Designing an antibody Fv against a Pseudomonadaceae ABM domain-containing protein

The target is an ABM domain-containing protein from Pseudomonadaceae, possibly just one domain of it. The site spans a helical stretch and a neighboring strand, with hydrophobic side chains, accessible backbone and some charged residues.

Target sequence: MTTALTLIATINALPGHAEAVAAGLQRLVTATCAEPGCLQYALHRNKENSHQFVMIEQWRDAEALDQHRAAPHFVHFTNTFGERLAGIDLLPLQPLT

Starting Fv: VH: EVQLVQSGAEVKKPGSSVKVSCKASGGTLSNYAISWVRQAPGQGLEWMGGIDTFFDTLNYAQKFQGRVTITADESTSTAYMELSSLRSEDTAVYYCARSNVKNLLDRHGIDSWGQGTLVTVSS VL: NFMLTQPHSVSESPGKTVTISCTRSSGNIRDGFVYWYQQRPGSAPTTVIYRNSNRASGVPDRFSGSIDSSSNSASLTISGLKTEDEADYYCQSYEVLNSDLVFGGGTKLTVL

Predicted starting complex, target first:
Amino acid sequence: MTTALTLIATINALPGHAEAVAAGLQRLVTATCAEPGCLQYALHRNKENSHQFVMIEQWRDAEALDQHRAAPHFVHFTNTFGERLAGIDLLPLQPLT
Amino acid sequence: EVQLVQSGAEVKKPGSSVKVSCKASGGTLSNYAISWVRQAPGQGLEWMGGIDTFFDTLNYAQKFQGRVTITADESTSTAYMELSSLRSEDTAVYYCARSNVKNLLDRHGIDSWGQGTLVTVSS
Amino acid sequence: NFMLTQPHSVSESPGKTVTISCTRSSGNIRDGFVYWYQQRPGSAPTTVIYRNSNRASGVPDRFSGSIDSSSNSASLTISGLKTEDEADYYCQSYEVLNSDLVFGGGTKLTVL
Repeated sequence: MTTALTLIATINALPGHAEAVAAGLQRLVTATCAEPGCLQYALHRNKENSHQFVMIEQWRDAEALDQHRAAPHFVHFTNTFGERLAGIDLLPLQPLT
Repeated sequence: EVQLVQSGAEVKKPGSSVKVSCKASGGTLSNYAISWVRQAPGQGLEWMGGIDTFFDTLNYAQKFQGRVTITADESTSTAYMELSSLRSEDTAVYYCARSNVKNLLDRHGIDSWGQGTLVTVSS
Repeated sequence: NFMLTQPHSVSESPGKTVTISCTRSSGNIRDGFVYWYQQRPGSAPTTVIYRNSNRASGVPDRFSGSIDSSSNSASLTISGLKTEDEADYYCQSYEVLNSDLVFGGGTKLTVL
């Protein structure tokens, strides 16, 4: 039985890079939403910290997430922006409803 | 600071098995992957495989497929590597190595190394 | 899997600059991040560079990492070389599709 994965990704841009990172994340959303295993991929910016972005993600199963992490558009994003980010912190969630 | 503390040195005969432990003291494995990397005397680092307890995935290097078993016990924060059918060329220092899989950008890099476990295979 | 090729050894005098190369045999060096580890004799490795060019905590500014796409390689550069920098240095990357880690063969740095 497959189990859907829900997670929050917090993306922290380094000083001077927030707008380039935001544009890159918007392009990443477009490509990611076309993945068959992507159930939700919604980009947000922290209203109190313009350098912090939050992606609300839901994946069909662990394999779908693995495929996403190997996808050309994801690899391109991380390679283009990896040195301009402090990190991407993942928070897996267990739904209670 | 989380440290990786490995079990002690072992002397083994050819054809036997060895099981090396790696305990994350002061922390947990739930945000980390543990890789096993060995180094034969005078040689370089060789990746054997790893376990990601965050997403419950397990990968083995092709060279060791069928001989290596990697497990983790999250309740004791301990990972294990068992190598079977030992040969003299398996004499090496075996390291456990930690990757922070909670940080997506750093999940394939190592941020902490165990002290190493010398396994000597001799007749 | 691809291979990462490093020179077997390099040497240089204190105060000078040394560059250690790490060449990827197939695919693109930029398909994954490159990490660099220092291993002093008798010790476990320690991380000096992560994500191509970021210094690990406590690593001096004189250590730097870079990527050269045209030669399909990564480099570790150590300026202001000190005798304490004498160690083995390993580059590492990974296979994107299966997450296998790939180490370079290692480079022995001698400070004369």

All structures here are computer models, and the effects on binding are predicted from them rather than measured. H: and L: mark the binder's heavy and light chains, numbered sequentially, and unprefixed residues belong to the target. Each design is compared with the baseline, the best design so far.

The first design combines F to Y at position H:54 with K to R at position H:102. H:F54 rests on L90 and P92, while H:K102 hydrogen-bonds to the L90 backbone. Predicted affinity is about the same. The tyrosine bonds to the L90 backbone and the arginine adds packing against L90, but L:S53 loses its bond to E83, so the changes may offset each other.

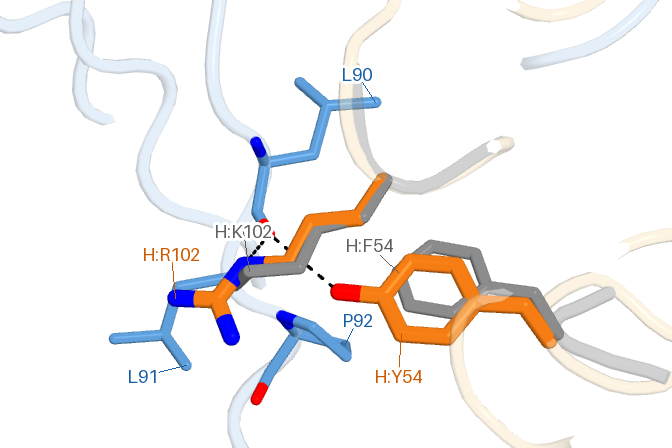
F to Y at H:54 and K to R at H:102 beside L90 and P92, with old side chains gray, new ones orange and target residues blue. Throughout, dashed lines are the polar contacts of just the one model drawn; a bond that most other predictions lack is treated as absent in the text.

Next come F to L at position H:55, L to I at H:105 and F to L at L:33. H:F55 touches L65, R69 and L90; H:L105 touches T78, L85, G87 and I88; L:F33 touches T78 and G82. The predicted loss is large. H:I105 keeps the same partners, but H:L55 shifts toward A62 and D66, and L:L33 only grazes the target. Losing the aromatic rings is a plausible cause, though neither is isolated.

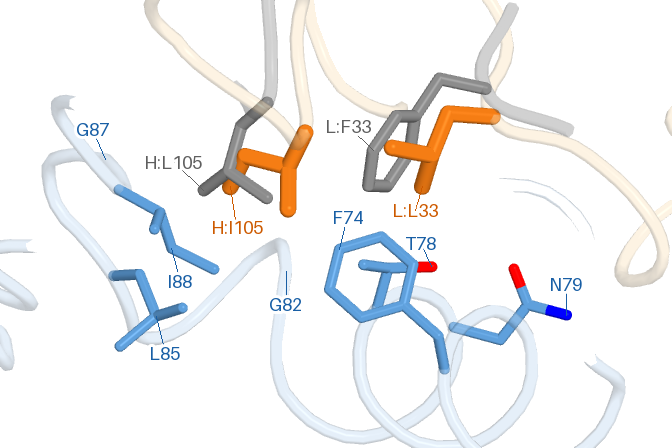
L to I at H:105 and F to L at L:33, near T78, G82 and I88.

Another design makes F to W at position H:55, K to Y at H:102 and F to Q at L:33. The originals contact the L65/R69/L90 patch, the L90 backbone and T78/G82, respectively. Predicted affinity is far lower. The complex cannot be modelled reliably, so contacts offer no explanation.

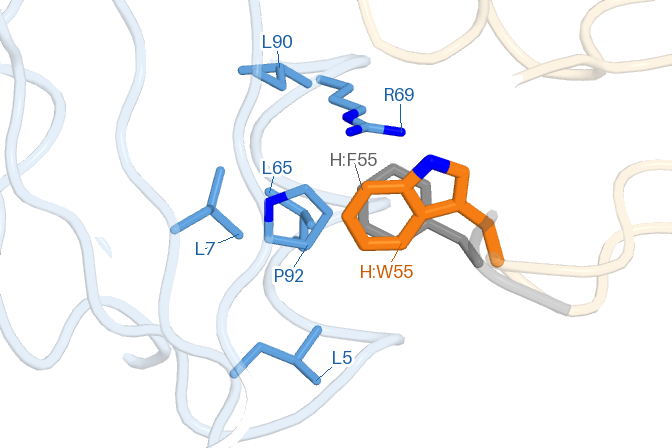
F to W at H:55, with L65, R69 and L90.

L to S at position H:104 comes with R to H at H:107 and R to Y at L:51. H:L104 sits among R69, F74, I88 and L90, pairing backbones with I88. H:R107 lies near R69, and L:R51 bonds to the backbone of G82, L85 and A86. The combination is predicted to be very damaging. No dependable structure emerges, though lost leucine packing and arginine hydrogen bonds could contribute.

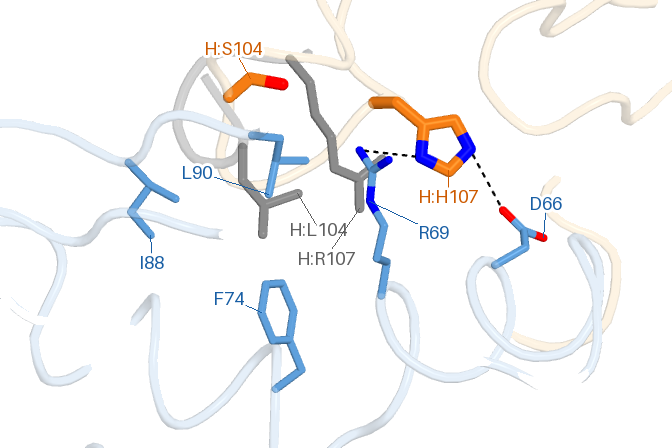
L to S at H:104 and R to H at H:107, with R69, F74 and I88.

In CDR-L1, D to N at position L:31 accompanies F to R at L:33. The aspartate brushes V75 and N79, and the phenylalanine covers T78 and G82. Predicted affinity is lower. L:N31 stays peripheral, while L:R33 hardly reaches T78 and N79, suggesting that a flat ring suits this surface better than a flexible, charged chain.

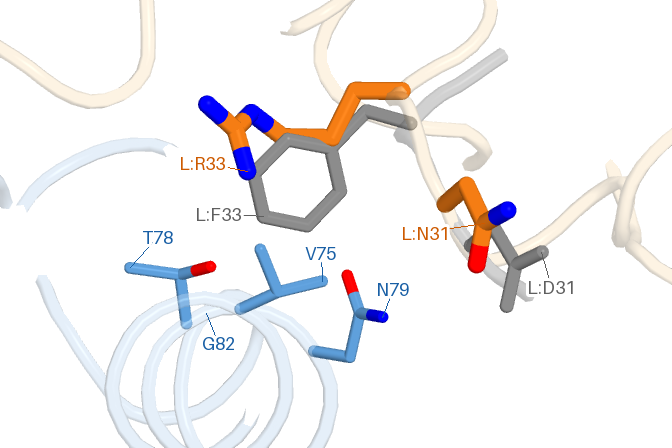
D to N at L:31 and F to R at L:33, beside V75, T78, N79 and G82.

K to E at position H:102, L to I at H:105 and N to G at L:52 follow. The lysine bonds to L90, the leucine fills the space between T78 and I88, and the asparagine bonds to E83. A large predicted loss results, with no trustworthy binding geometry. Repulsion between the glutamate and D89 is conceivable, but speculative.

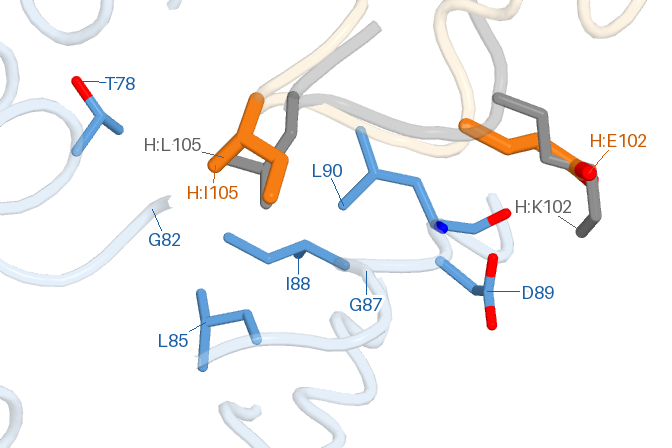
K to E at H:102 and L to I at H:105, with I88, D89 and L90.

L to I at position L:97 alters a residue that only skims A70. It is predicted to be tolerated, with no real change. Isoleucine makes equally little contact, which probably explains why the branching hardly matters.

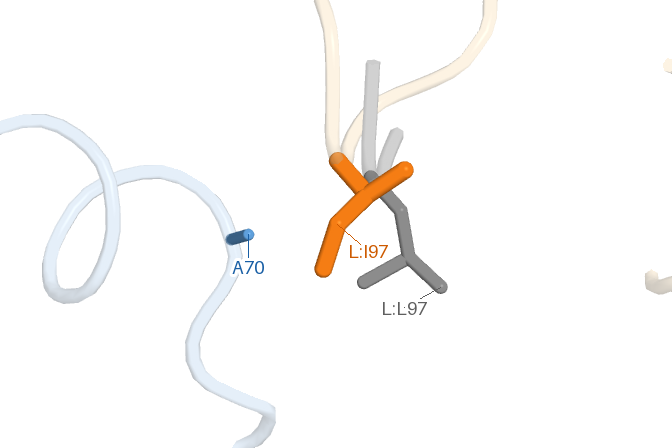
L to I at L:97, next to A70.

The next mutations are N to I at position H:103, L to Y at H:104 and R to Q at L:30. H:N103 bonds to the I88 backbone, H:L104 occupies the pocket by F74, and the L:R30 backbone bonds to N79. Predicted affinity falls sharply. H:Y104 and L:Q30 keep those partners, but H:I103 loses its hydrogen bond, and H:K102 and L:S53 also lose bonds. The missing amide and the tyrosine's bulk are both possible causes.

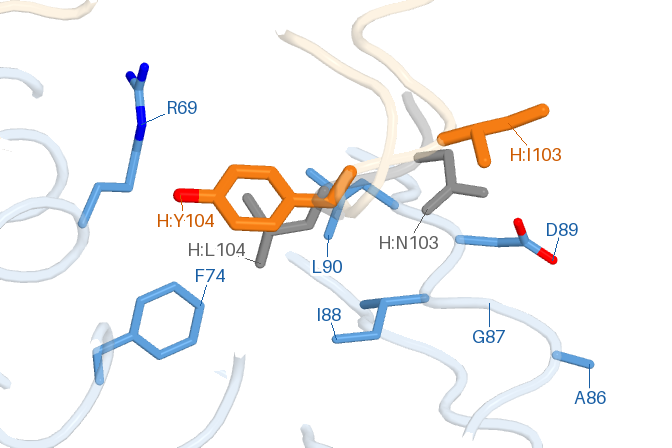
N to I at H:103 and L to Y at H:104, among R69, F74, I88 and D89.

D to T at position L:31 replaces an aspartate in marginal contact with V75 and N79. Predicted affinity is essentially unchanged. Threonine stays just as marginal, so the negative charge appears dispensable.

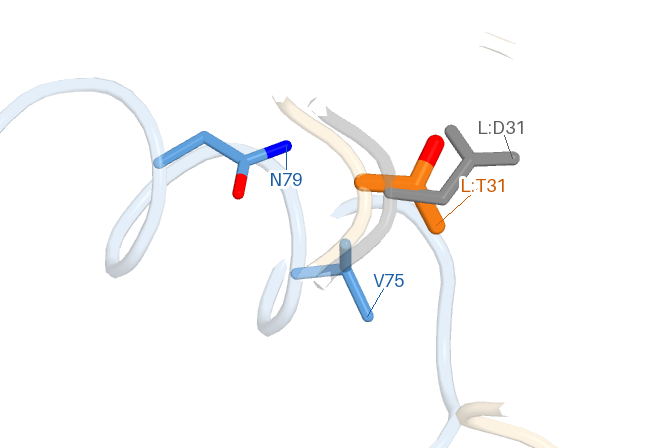
D to T at L:31, near V75 and N79.

R to L at position H:107 removes a positive charge lying close to the likewise positive R69. This is predicted to be damaging. Leucine packs against R69, but H:K102 loses a hydrogen bond to the L90 backbone. The arginine may help shape CDR-H3, outweighing any repulsion.

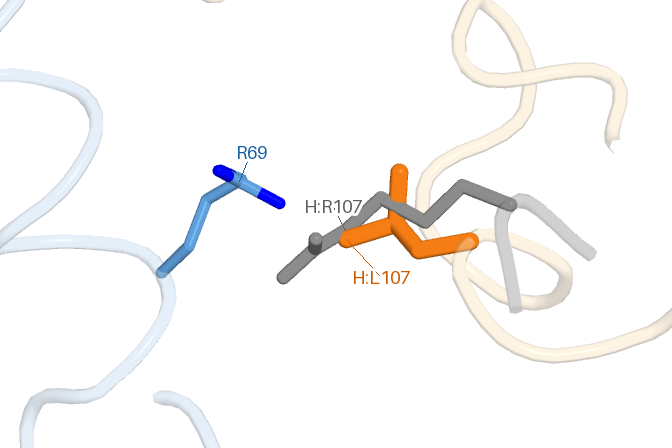
R to L at H:107, beside R69.

R to F at position L:30 changes a residue that holds N79 through its backbone. There is neither a clear predicted gain nor a loss. That bond survives, as it needs no particular side chain, and new ring packing on N79 may balance the lost bond between L:N52 and E83.

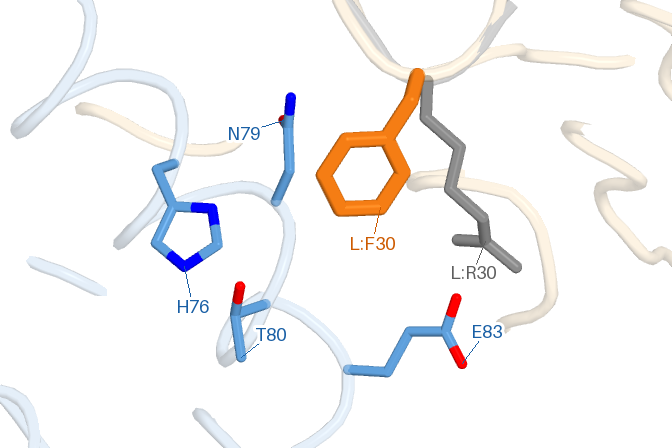
R to F at L:30, with N79 and E83.

K to M at position H:102 swaps out the lysine that bonds to the L90 backbone through both main chain and side chain. Predicted affinity is higher, and this design replaces the starting Fv as the baseline. Methionine keeps the main-chain pairing and lies against L90 and P92. Nearby, H:F54 and H:F55 leave L90 for other contacts, and H:N103 loses its bond to I88. In this setting, the nonpolar packing seems to outweigh the lost bonds.

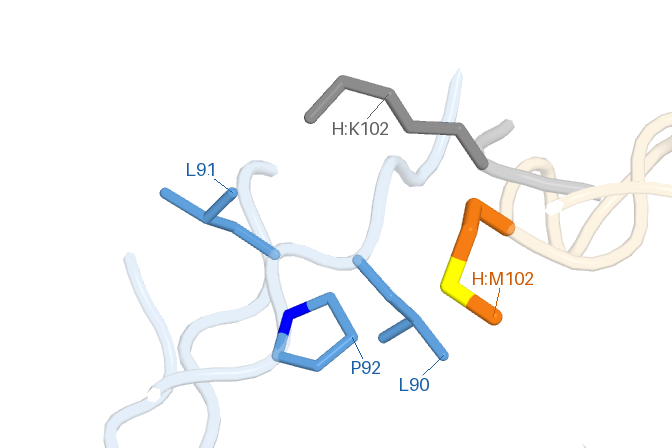
K to M at H:102, alongside L90, L91 and P92.

On that baseline come N to G at position H:31, T to K at H:57 and L to E at H:104. H:N31 has no consistent contact, H:T57 scarcely meets D66, and H:L104 packs among R69, F74, I88 and L90. The result is a predicted gain, and all three mutations carry forward. H:K57 forms a salt bridge with D66, and H:E104 pairs with R69 while retaining F74 and I88. H:G31 stays out of steady contact, H:N103 regains I88 and H:F55 returns to L90. Charge complementarity is the likely reason, though no single mutation can be credited.

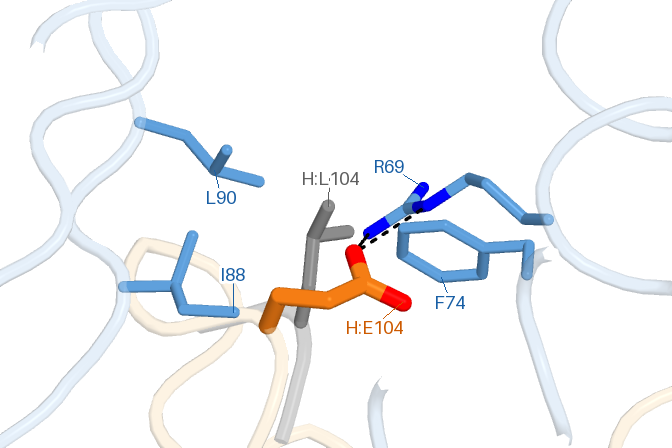
L to E at H:104, surrounded by R69, F74, I88 and L90.

M to Y at position H:102 and E to Y at H:104 replace the backbone partner of L90 and the salt-bridge partner of R69. Predicted affinity is much lower. Both tyrosines pack and keep their backbone pairing, but the salt bridge disappears, along with the H:N103 bond to I88 and the H:F55 contact with L90. Aromatic bulk apparently cannot make up for these.

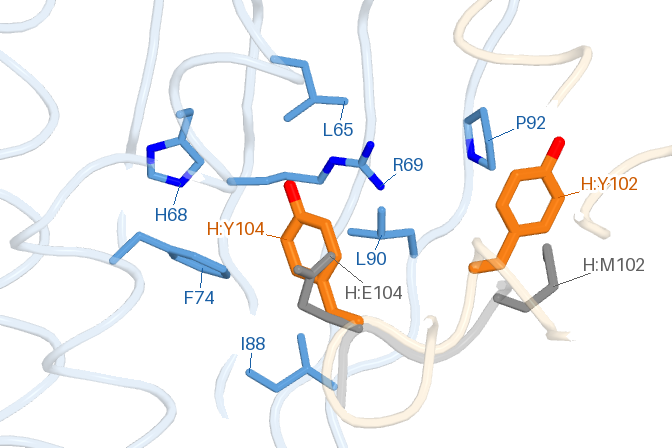
M to Y at H:102 and E to Y at H:104, with R69, F74, L90 and P92.

Another design has E to R at position H:104, L to K at H:105 and R to P at L:51. The glutamate pairs with R69, the leucine nestles between T78 and I88, and the arginine bonds to the L85 and A86 backbone. Together they are predicted to be severely damaging. The binding geometry is uncertain, but plausible causes include repulsion from R69, a charge in a nonpolar pocket and proline's inability to donate hydrogen bonds.

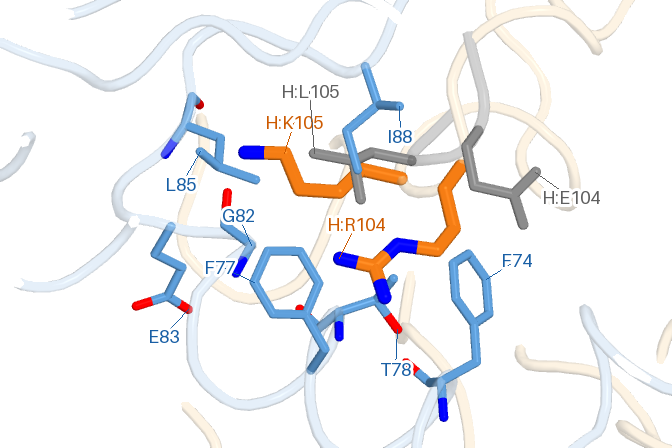
E to R at H:104 and L to K at H:105, overlaid on the earlier design's pose near F74, T78 and I88.

F to Y at position H:54 is now paired with M to K at H:102. In the baseline, H:F54 touches P92 and H:M102 pairs backbones with L90. The pair is predicted to be advantageous and becomes the baseline. H:Y54 keeps P92 and adds a bond to the L90 backbone, while H:K102 preserves the pairing. H:F55 also reaches L7, and the L:D31 backbone bonds to N79. The hydroxyl may help, but tyrosine brings no predicted gain alongside H:R102 in the first design, so context seems to matter.

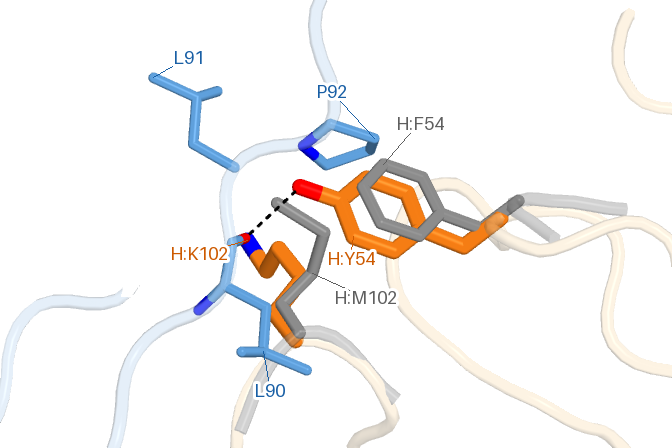
F to Y at H:54 and M to K at H:102, beside L90 and P92.

Then come F to L at position H:55, E to L at H:104 and V to I at L:96. H:F55 spans L7, L65, R69, L90 and P92, H:E104 pairs with R69, and L:V96 touches A70 and V75. The predicted loss is steep. L:I96 keeps its partners, but H:L55 only grazes R69, and H:L104 packs without a salt bridge. The heavy-chain mutations are therefore the likelier causes.

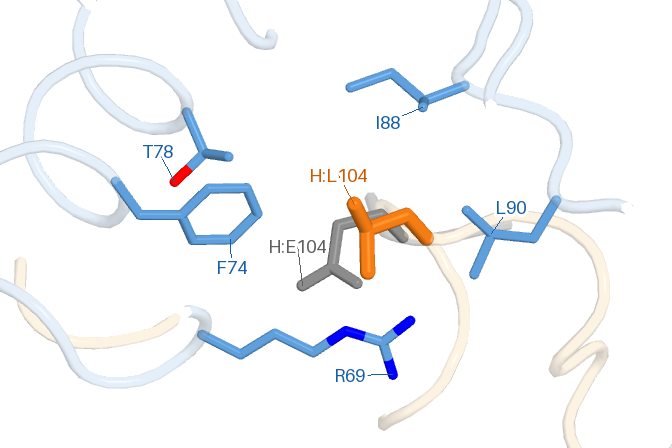
E to L at H:104, with R69, F74, I88 and L90.

K to W at position H:102, N to L at H:103 and L to T at H:105 all fall in CDR-H3. The originals bond to L90, bond to I88 and pack against T78, L85, G87 and I88, respectively. Predicted affinity is far lower. H:W102 covers L90 and P92 while H:Y54 loses both, suggesting competition for space. H:L103 loses its hydrogen bond, and H:T105 bonds to the I88 backbone but packs only against that residue. Any of these could contribute.

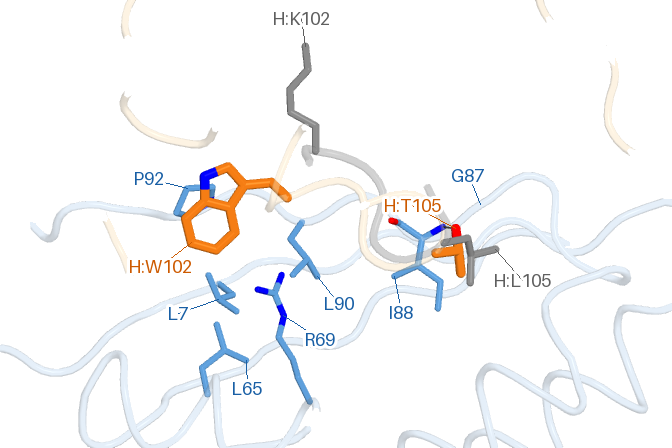
K to W at H:102 and L to T at H:105, near I88, L90 and P92.

The best design overall carries N to G at position H:31, F to Y at H:54, T to K at H:57 and L to E at H:104, with lysine restored at H:102. Its interface is modelled with confidence, and its predicted affinity is far higher than the starting Fv's.

Final Fv: VH: EVQLVQSGAEVKKPGSSVKVSCKASGGTLSGYAISWVRQAPGQGLEWMGGIDTYFDKLNYAQKFQGRVTITADESTSTAYMELSSLRSEDTAVYYCARSNVKNELDRHGIDSWGQGTLVTVSS VL: NFMLTQPHSVSESPGKTVTISCTRSSGNIRDGFVYWYQQRPGSAPTTVIYRNSNRASGVPDRFSGSIDSSSNSASLTISGLKTEDEADYYCQSYEVLNSDLVFGGGTKLTVL

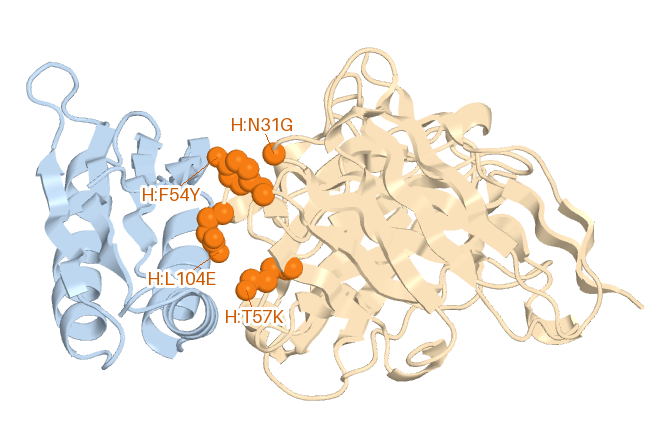
The final complex, with the target pale blue, the binder pale orange and side chains that differ from the start as orange spheres.

The predictions favor a binder that hydrogen-bonds along the target's strand. The H:102 and H:104 backbones pair with L90 and I88, supported by asparagine at H:103 and tyrosine at H:54, and either lysine or methionine can serve at H:102. On the helix, they favor complementary charges: lysine at H:57 for D66 and glutamate at H:104 for R69. Around these, the preferred designs retain phenylalanine at H:55 and L:33, leucine at H:105, and arginine at H:107 and L:51.

The predictions argue against replacing those phenylalanines, or putting a hydrophobic residue at H:103, an aromatic at H:102 or H:104, or a positive charge at H:104 or H:105, although this evidence comes from combined mutations. L:30, L:31 and L:97 tolerate the single mutations tried, with no predicted gain.